# Reading side-chain changes in a minibinder against a SnoaL-like protein

The target is a SnoaL-like domain-containing protein from Nocardia.

Target sequence: MIATDLVRQFYATQVHALDDGDFDGYAATFGPGSIFRIAGGPTLRGRDEIVGHSLLMRSERSLRGAIQRHYMFDYSIRAMPSGTCVRACVLTVESSPGRPAIPTGIISCEDLLTPADDGGIWVESRNAELLG

Starting binder sequence: DDDDDDEEEEEERLEKLKLMLKVLFARIFMLKIEIRNAKEELKEVKGGGDDDDDEEKAKKIKSKLTKLLIELKEAKIKVMEVEIEIEEAEARQ

In silico complex, binder last:
Amino acid sequence: MIATDLVRQFYATQVHALDDGDFDGYAATFGPGSIFRIAGGPTLRGRDEIVGHSLLMRSERSLRGAIQRHYMFDYSIRAMPSGTCVRACVLTVESSPGRPAIPTGIISCEDLLTPADDGGIWVESRNAELLG
Amino acid sequence: DDDDDDEEEEEERLEKLKLMLKVLFARIFMLKIEIRNAKEELKEVKGGGDDDDDEEKAKKIKSKLTKLLIELKEAKIKVMEVEIEIEEAEARQ
């Protein structure tokens, strides 16, 4: 069983890396053979594809002068034979200079976390679905 | 004074063109992934069954694949257009 505090710290690290554009750090939070499925969108296989998607989204926001932040909460953690299953909600917020921050998405994520090579954990699979 | 303003505006335009080029290459990378995904989905539907629901799913996937292939061609053309604009802007500096 993985302690809740370890899961919360792991996701905080992942979200900060993503929001800060630290793509090496972001990639390291996924397993090298990980699968990230976006409902109604692409299935991303491995770190390079996951980073490529995030890079595209960040670059498109940069063209219009916008930034984005991710907030994960409402963790439900279950032990499974294959690893630790975590269900969570993600709120995305965008802002631009001179404009208020605006919620842009509510996302349901279901992750499988497994032991990483360095003794920590990483995402082996992620299923994400935009709810609104 | 006027020459300095024009030069600064041209440098800002060039930087935006270079950023746009980076976005286009990232988009092409993602389009290739989405095309692979669509081809794999089509293969799974055809391998999974023969009923009318599978035929309707295959039609939707083929339509999506066609749209993605068009988008890929359009993105590649836009890359060439932006590269030409960058070359022209650099020649003026």
């Amino acid at each position: 069983m993985i302690a809740t505090d370890l899961v919360r710290q792991f996701y905080a690290t992942q979200v900060h890396a993503l929001d800060d554009g630290d793509f090496d750090g972001y990639a390291a939070t996924f397993g090298p053979g990980s699968i990230f499925r976006i409902a109604g969108g692409p299935t991303l296989r491995g770190r390079d594809e996951i980073v490529g998607h995030s890079l595209l989204m960040r670059s498109e926001r940069s063209l219009r002068g916008a930034i984005q932040r991710h907030y994960m909460f409402d963790y439900s953690i279950r032990a499974m034979p294959s690893g630790t299953c975590v269900r969570a909600c993600v709120l995305t917020v965008e802002s631009s200079p001179g404009r208020p921050a605006i919620p842009t998405g509510i996302i349901s994520c279901e992750d499988l976390l497994t032991p990483a090579d360095d003794g920590g954990i990483w995402v082996e699979s992620r299923n994400a679905e935009l709810l609104g | 004074d006027d020459d300095d303003d024009d030069e600064e505006e041209e440098e800002e335009r060039l930087e935006k063109l270079k950023l746009m080029l980076k976005v286009l290459f990232a988009r092409i990378f993602m389009l290739k992934i989405e095309i692979r995904n669509a081809k794999e989905e089509l293969k799974e539907v055809k391998g999974g069954g023969d009923d009318d629901d599978d035929e309707e799913k295959a039609k939707k996937i083929k339509s999506k694949l066609t749209k993605l292939l068009i988008e890929l061609k359009e993105a590649k053309i836009k890359v060439m257009e932006v590269e030409i604009e960058i070359e022209e802007a650099e020649a003026r500096q």

Nothing here is measured in a laboratory: every structure and every outcome is a computed prediction.

## The binder's first helix, opposite target L56 to L63

What is the net effect on binding when the starting design is altered to give the R27K + E34M candidate?

Prediction: no net effect. Binder R27 only grazes target L56, and lysine does the same while keeping the positive charge. Binder E34 lies at the fringe of target P42, and methionine, though more hydrophobic, makes no firmer contact. The starting design remains the running best.

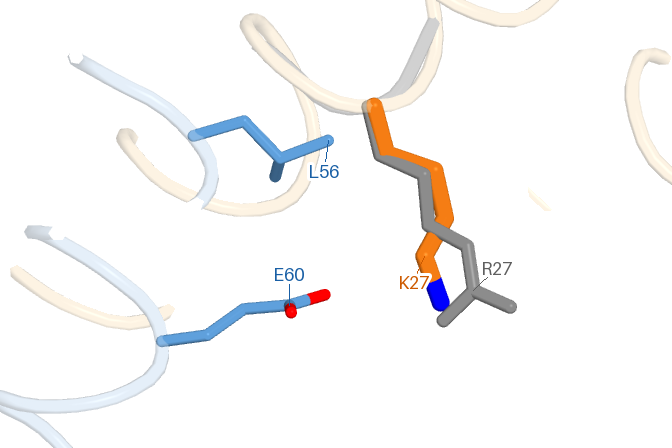
R27K near target L56 and E60, with the old side chain in gray, the new one in orange and target residues in blue. Here and below, any dashes link polar atoms that lie close in one sampled model; the text follows the consensus of the predictions, so the two can differ.

Will the target be bound less tightly after R27K alone?

Prediction: no, about equally tightly. The light contact with target L56 persists, so arginine's broad guanidinium group seems to offer little that lysine's amine cannot. This also makes it unlikely that the previous pair hid two opposing effects. The change is not kept.

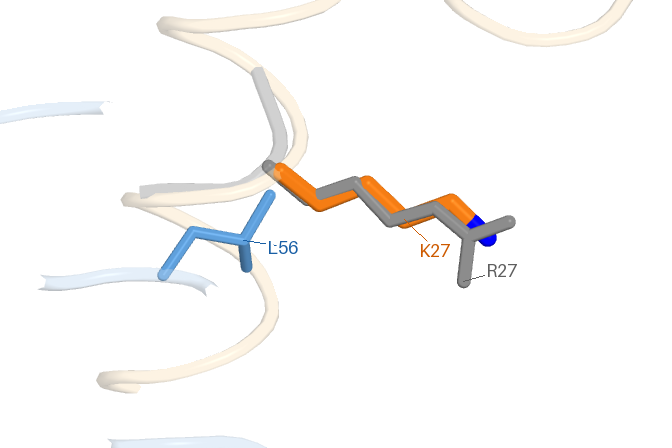
R27K beside target L56.

What happens to binding of the target when the binder carries M20F?

Prediction: binding probably stays level. Binder M20 just reaches target L63, whereas the phenylalanine ring rests against it. An aromatic ring is a reasonable partner for leucine, yet the fuller contact brings no evident benefit. The running best keeps M20.

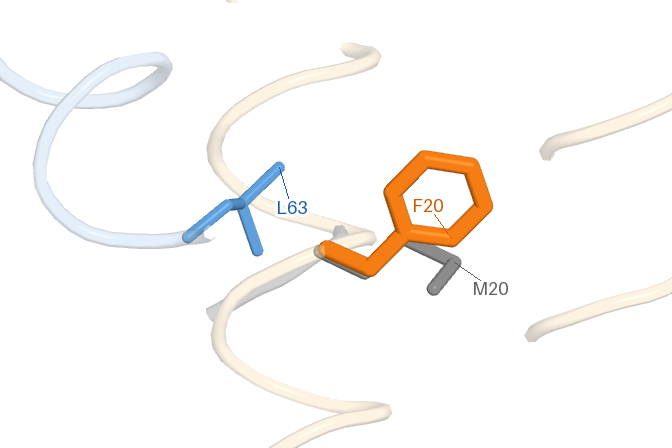
M20F beside target L63.

How would you describe the impact of V23S + R27Y on binding?

Prediction: strongly negative, most likely. Binder V23 nestles among target S59, E60 and L63, while binder R27 skims target L56. With both changed, the binder can no longer be placed reliably, so the new contacts are unknown. Small, polar serine may fail to replace valine's nonpolar surface, or the rigid tyrosine ring may fit poorly. The two effects cannot be separated, and both changes are dropped.

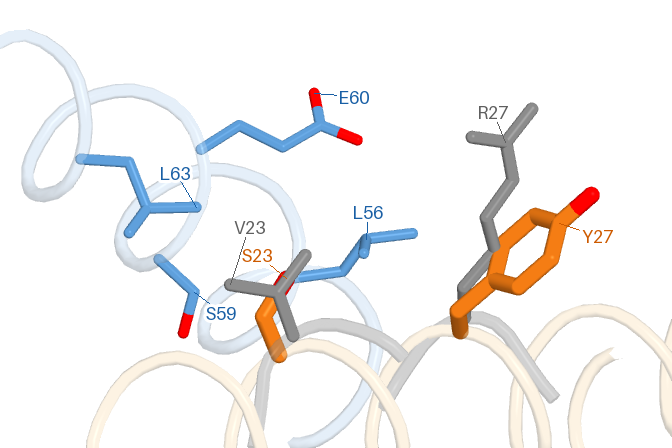
V23S + R27Y with target L56, S59, E60 and L63.

What, in brief, is the binding consequence of L19F?

Prediction: essentially unaltered binding. Binder L19 lies against target S62 and L63, and phenylalanine keeps those neighbours while also reaching target S59. There appears to be room for a ring but, as at binder position 20, no reward for it. Leucine stays.

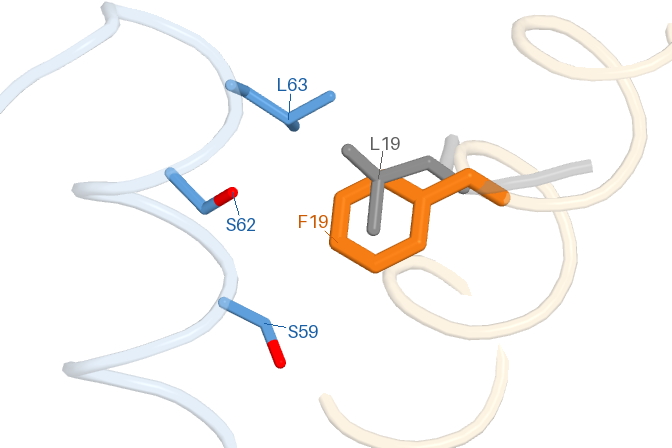
L19F with target S59, S62 and L63.

## The middle of the interface and its flanks

Does R27V + F29E raise binding?

Prediction: it doesn't; it lowers it sharply. In the running best, binder F29 covers target E49 and G52, and binder R27 brushes target L56. The candidate yields no trustworthy bound arrangement. Glycine leaves a flat patch that suits a ring, and glutamate would both vacate it and bring negative charge toward target E49. That is a plausible cause, though valine, a weaker helix former than arginine, may contribute. Neither change is kept.

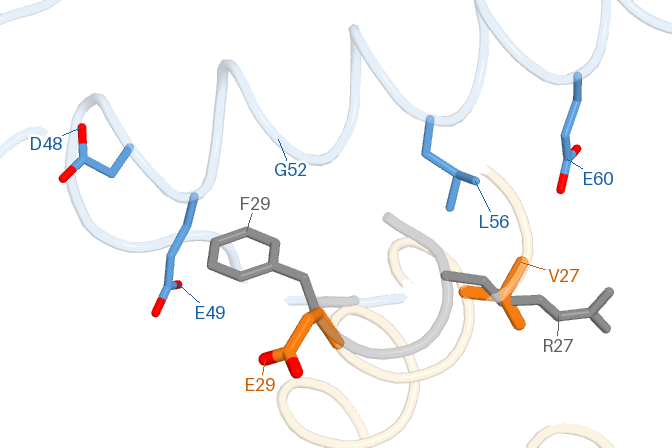
R27V + F29E with target D48, E49, G52, L56 and E60.

What is the net effect on binding when the running best takes on L19W + M30L?

Prediction: a large net loss. Binder L19 meets target S62 and L63, and binder M30 reaches among target P42, L44, H53 and L56. Where their replacements sit is unclear, because the modelled complex becomes uncertain. Tryptophan may be too bulky where phenylalanine is tolerated, or leucine's forked end may not fit the space used by flexible methionine. The pair is discarded without either being singled out.

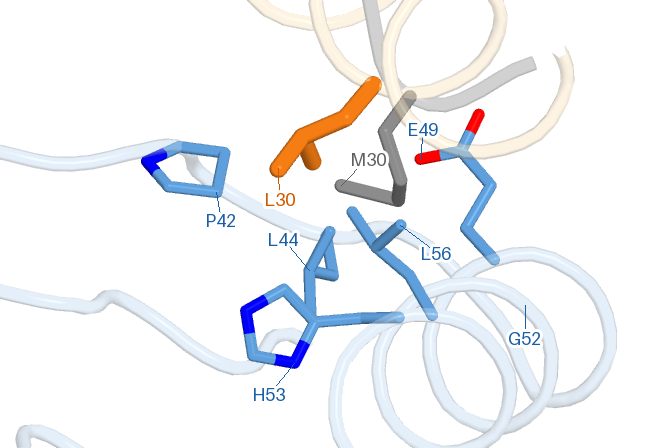
M30L among target P42, L44, E49, G52, H53 and L56.

Will the target be bound less tightly after M20H + I33L?

Prediction: yes, far less tightly. Beforehand, binder M20 makes glancing contact with target L63 and binder I33 leans on target E49. Afterward there is no dependable structure to inspect. Histidine puts a polar ring near a leucine, while I33L moves a branch point in the middle of the contact face. Either could matter, and the running best is unchanged.

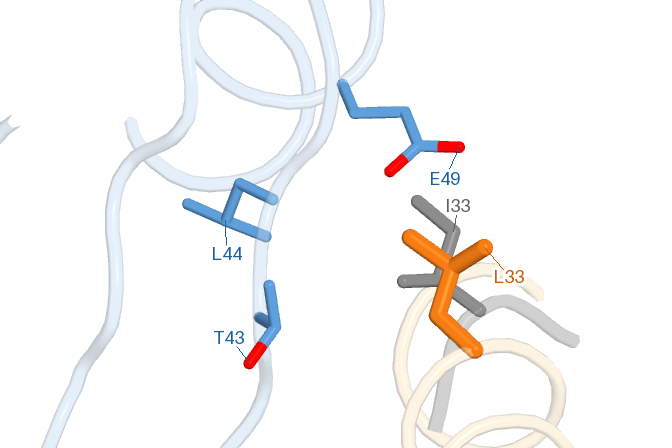
I33L with target T43, L44 and E49.

What happens to binding when the binder carries L19K?

Prediction: binding probably holds steady. Leucine's contact with target S62 and L63 fades to a light touch with lysine. Since neither the added contact of phenylalanine nor the reduced contact of lysine shifts the outcome, binder position 19 seems to bear little of the load. The change is not carried forward.

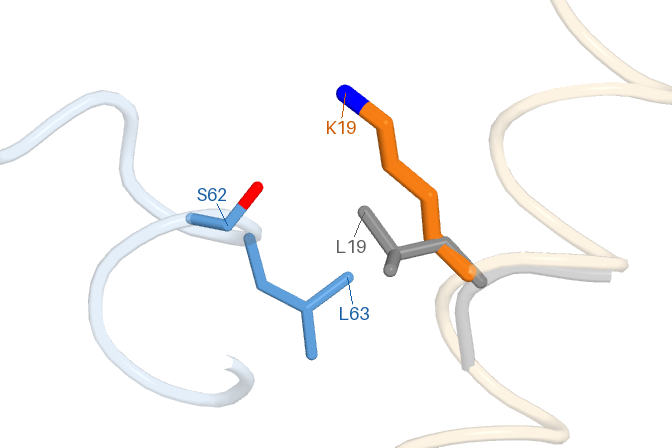
L19K beside target S62 and L63.

## Around target T43, H53 and L63

How would you describe the impact of N37Y on binding?

Prediction: very negative, most likely. Binder N37 sits against target T43, in a strand, and hydrogen bonds to its backbone. With tyrosine, no convincing complex emerges, and here a single change is responsible. The likely reason is that a long aromatic side chain cannot put a polar group where the short amide does, and may crowd the strand. N37 is retained.

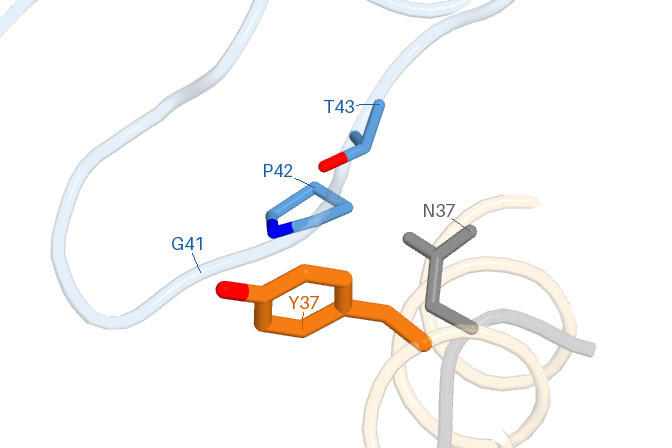
N37Y with target G41, P42 and T43.

How would you summarise the binding consequence of M30I?

Prediction: enhanced binding. Methionine spreads across target P42, L44, H53 and L56. Isoleucine keeps to target H53 and L56, and binder E34 now settles against target P42. A compact, less flexible hydrophobic side chain may let the helix seat better, even though it touches less of the target itself.

The earlier loss with leucine here could reflect its different branching, but L19W clouds that comparison. M30I is carried forward in the new running best.

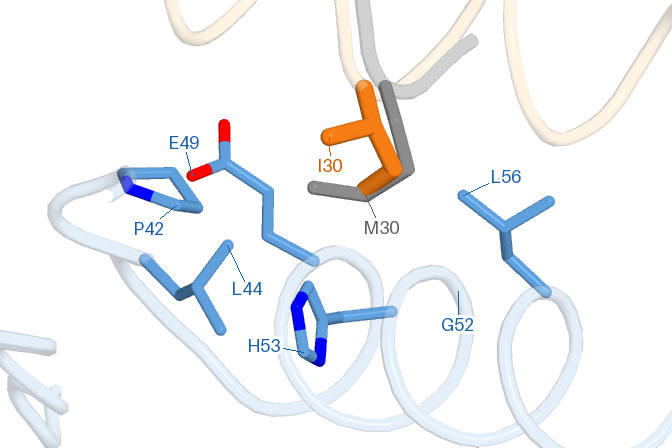
M30I among target P42, L44, E49, G52, H53 and L56.

Does adding K16R + A26G raise binding?

Prediction: it does. Binder K16 hardly reaches target L63, but arginine lies against it and hydrogen bonds to its backbone. Meanwhile, removing the methyl group of binder A26 leaves only faint contact with target L56 at that position.

The new hydrogen bond is an appealing explanation, since arginine is a long-reaching donor. Glycine usually costs helix stability, but it might allow a closer approach. Neither change is tested alone, and both join M30I in the running best.

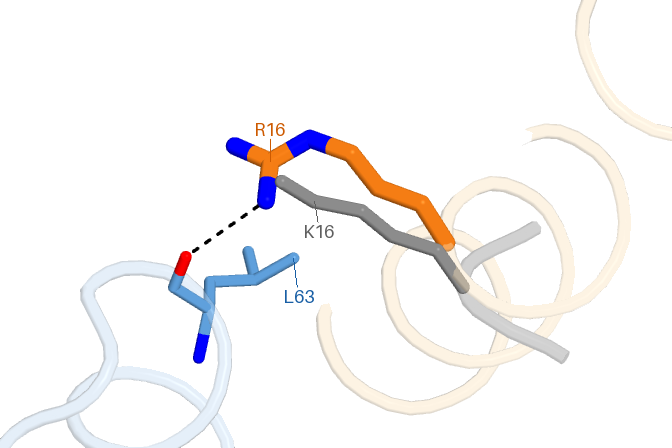
K16R beside target L63.

What is the net effect on binding of introducing N37D?

Prediction: no net effect. Aspartate preserves the hydrogen bond to the backbone of target T43 and adds a salt bridge with target R45. Elsewhere, binder I33 loses the contact with target L44 that it has in the running best, so gain and loss may cancel. Set beside N37Y, this suggests that the position suits a short polar side chain, neutral or acidic. Asparagine stays.

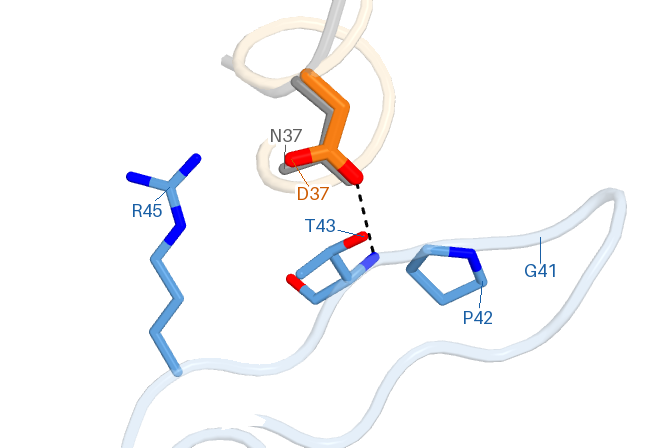
N37D with target G41, P42, T43 and R45.

## The binder's scaffold and the face opposite target G52

Will the target be bound less tightly after I86V?

Prediction: no, about equally tightly. Binder position 86 is on the second helix, and neither isoleucine nor valine makes lasting contact with the target. Trimming a methyl group there appears to leave the interface undisturbed. The change is not adopted.

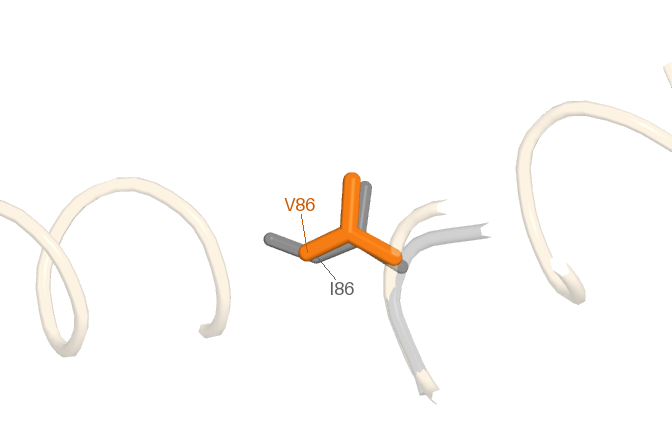
I86V, with no target residue near enough to be drawn.

What happens to binding when the running best carries G26A + F29G?

Prediction: binding probably deteriorates, by a wide margin. Alanine at binder position 26 regains its contact with target L56, but glycine at binder position 29 loses the ring's hold on target E49 and G52 and finds no stable partner.

Losing the ring is the likelier cause, since alanine is tolerated in earlier designs and the candidate containing F29E also fares badly. Still, G26A undoes part of a favorable pair and may share the blame. The running best keeps G26 and F29.

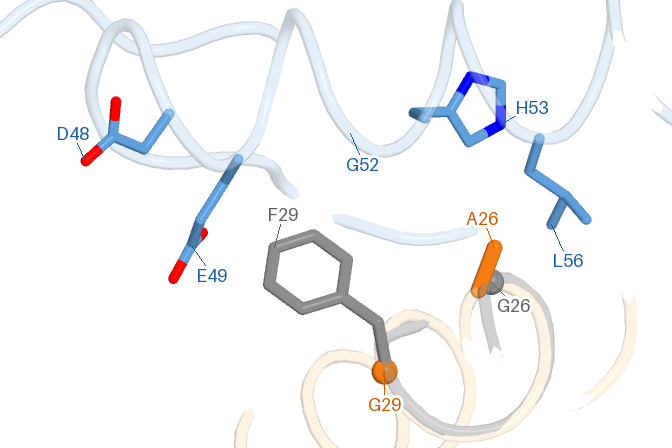
G26A + F29G with target D48, E49, G52, H53 and L56.

How would you describe the impact of K46E + A89V on binding?

Prediction: negligible, most likely. Binder position 46 lies on the first helix beyond the contact face, and position 89 is on the second helix. Neither engages the target consistently before or after, which probably explains why a charge reversal and some added bulk make so little difference. Neither change is kept.

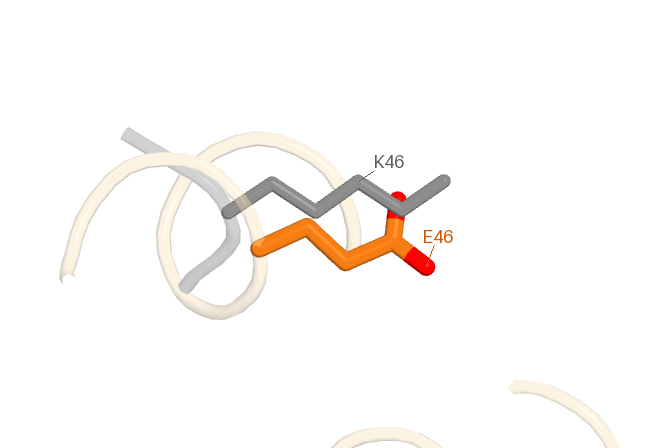
K46E, with no target residue within drawing range.

## The interface as a whole

The overall best design is K16R + A26G + M30I, which is predicted to bind far better than the starting design and has a confidently modelled interface.

Final binder sequence: DDDDDDEEEEEERLERLKLMLKVLFGRIFILKIEIRNAKEELKEVKGGGDDDDDEEKAKKIKSKLTKLLIELKEAKIKVMEVEIEIEEAEARQ

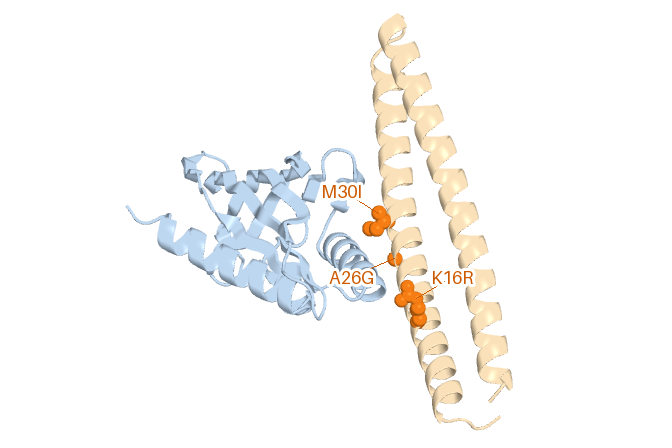
The whole final complex, with the target in pale blue, the binder in pale orange and the side chains that differ from the start as orange spheres.

The predictions favor a binder that presents one helix with a hydrophobic middle and a hydrogen bond to the target's backbone near each end. In the middle, the clearest preference is for isoleucine at binder position 30, against target H53 and L56. Around it, they favor keeping the ring of binder F29 over target E49 and G52, binder V23 among target S59, E60 and L63, and binder I33 against target L44 and E49. The evidence for these three comes only from paired changes.

At the strand end, the predictions favor asparagine or aspartate at binder position 37 to bond with the backbone of target T43. Nearby, binder R36 forms a salt bridge with target E49, although no candidate tests it. At the opposite end, arginine at binder position 16 reaches the backbone of target L63, and is favored together with glycine at binder position 26.

The predictions argue against tyrosine at binder position 37 and, less directly, against removing the ring at 29 or putting serine at 23. They also disfavor L19W + M30L and M20H + I33L, so even leucine deserves caution in the central patch. Little is expected from phenylalanine at binder position 19 or 20, or from the changes tried away from the contact face.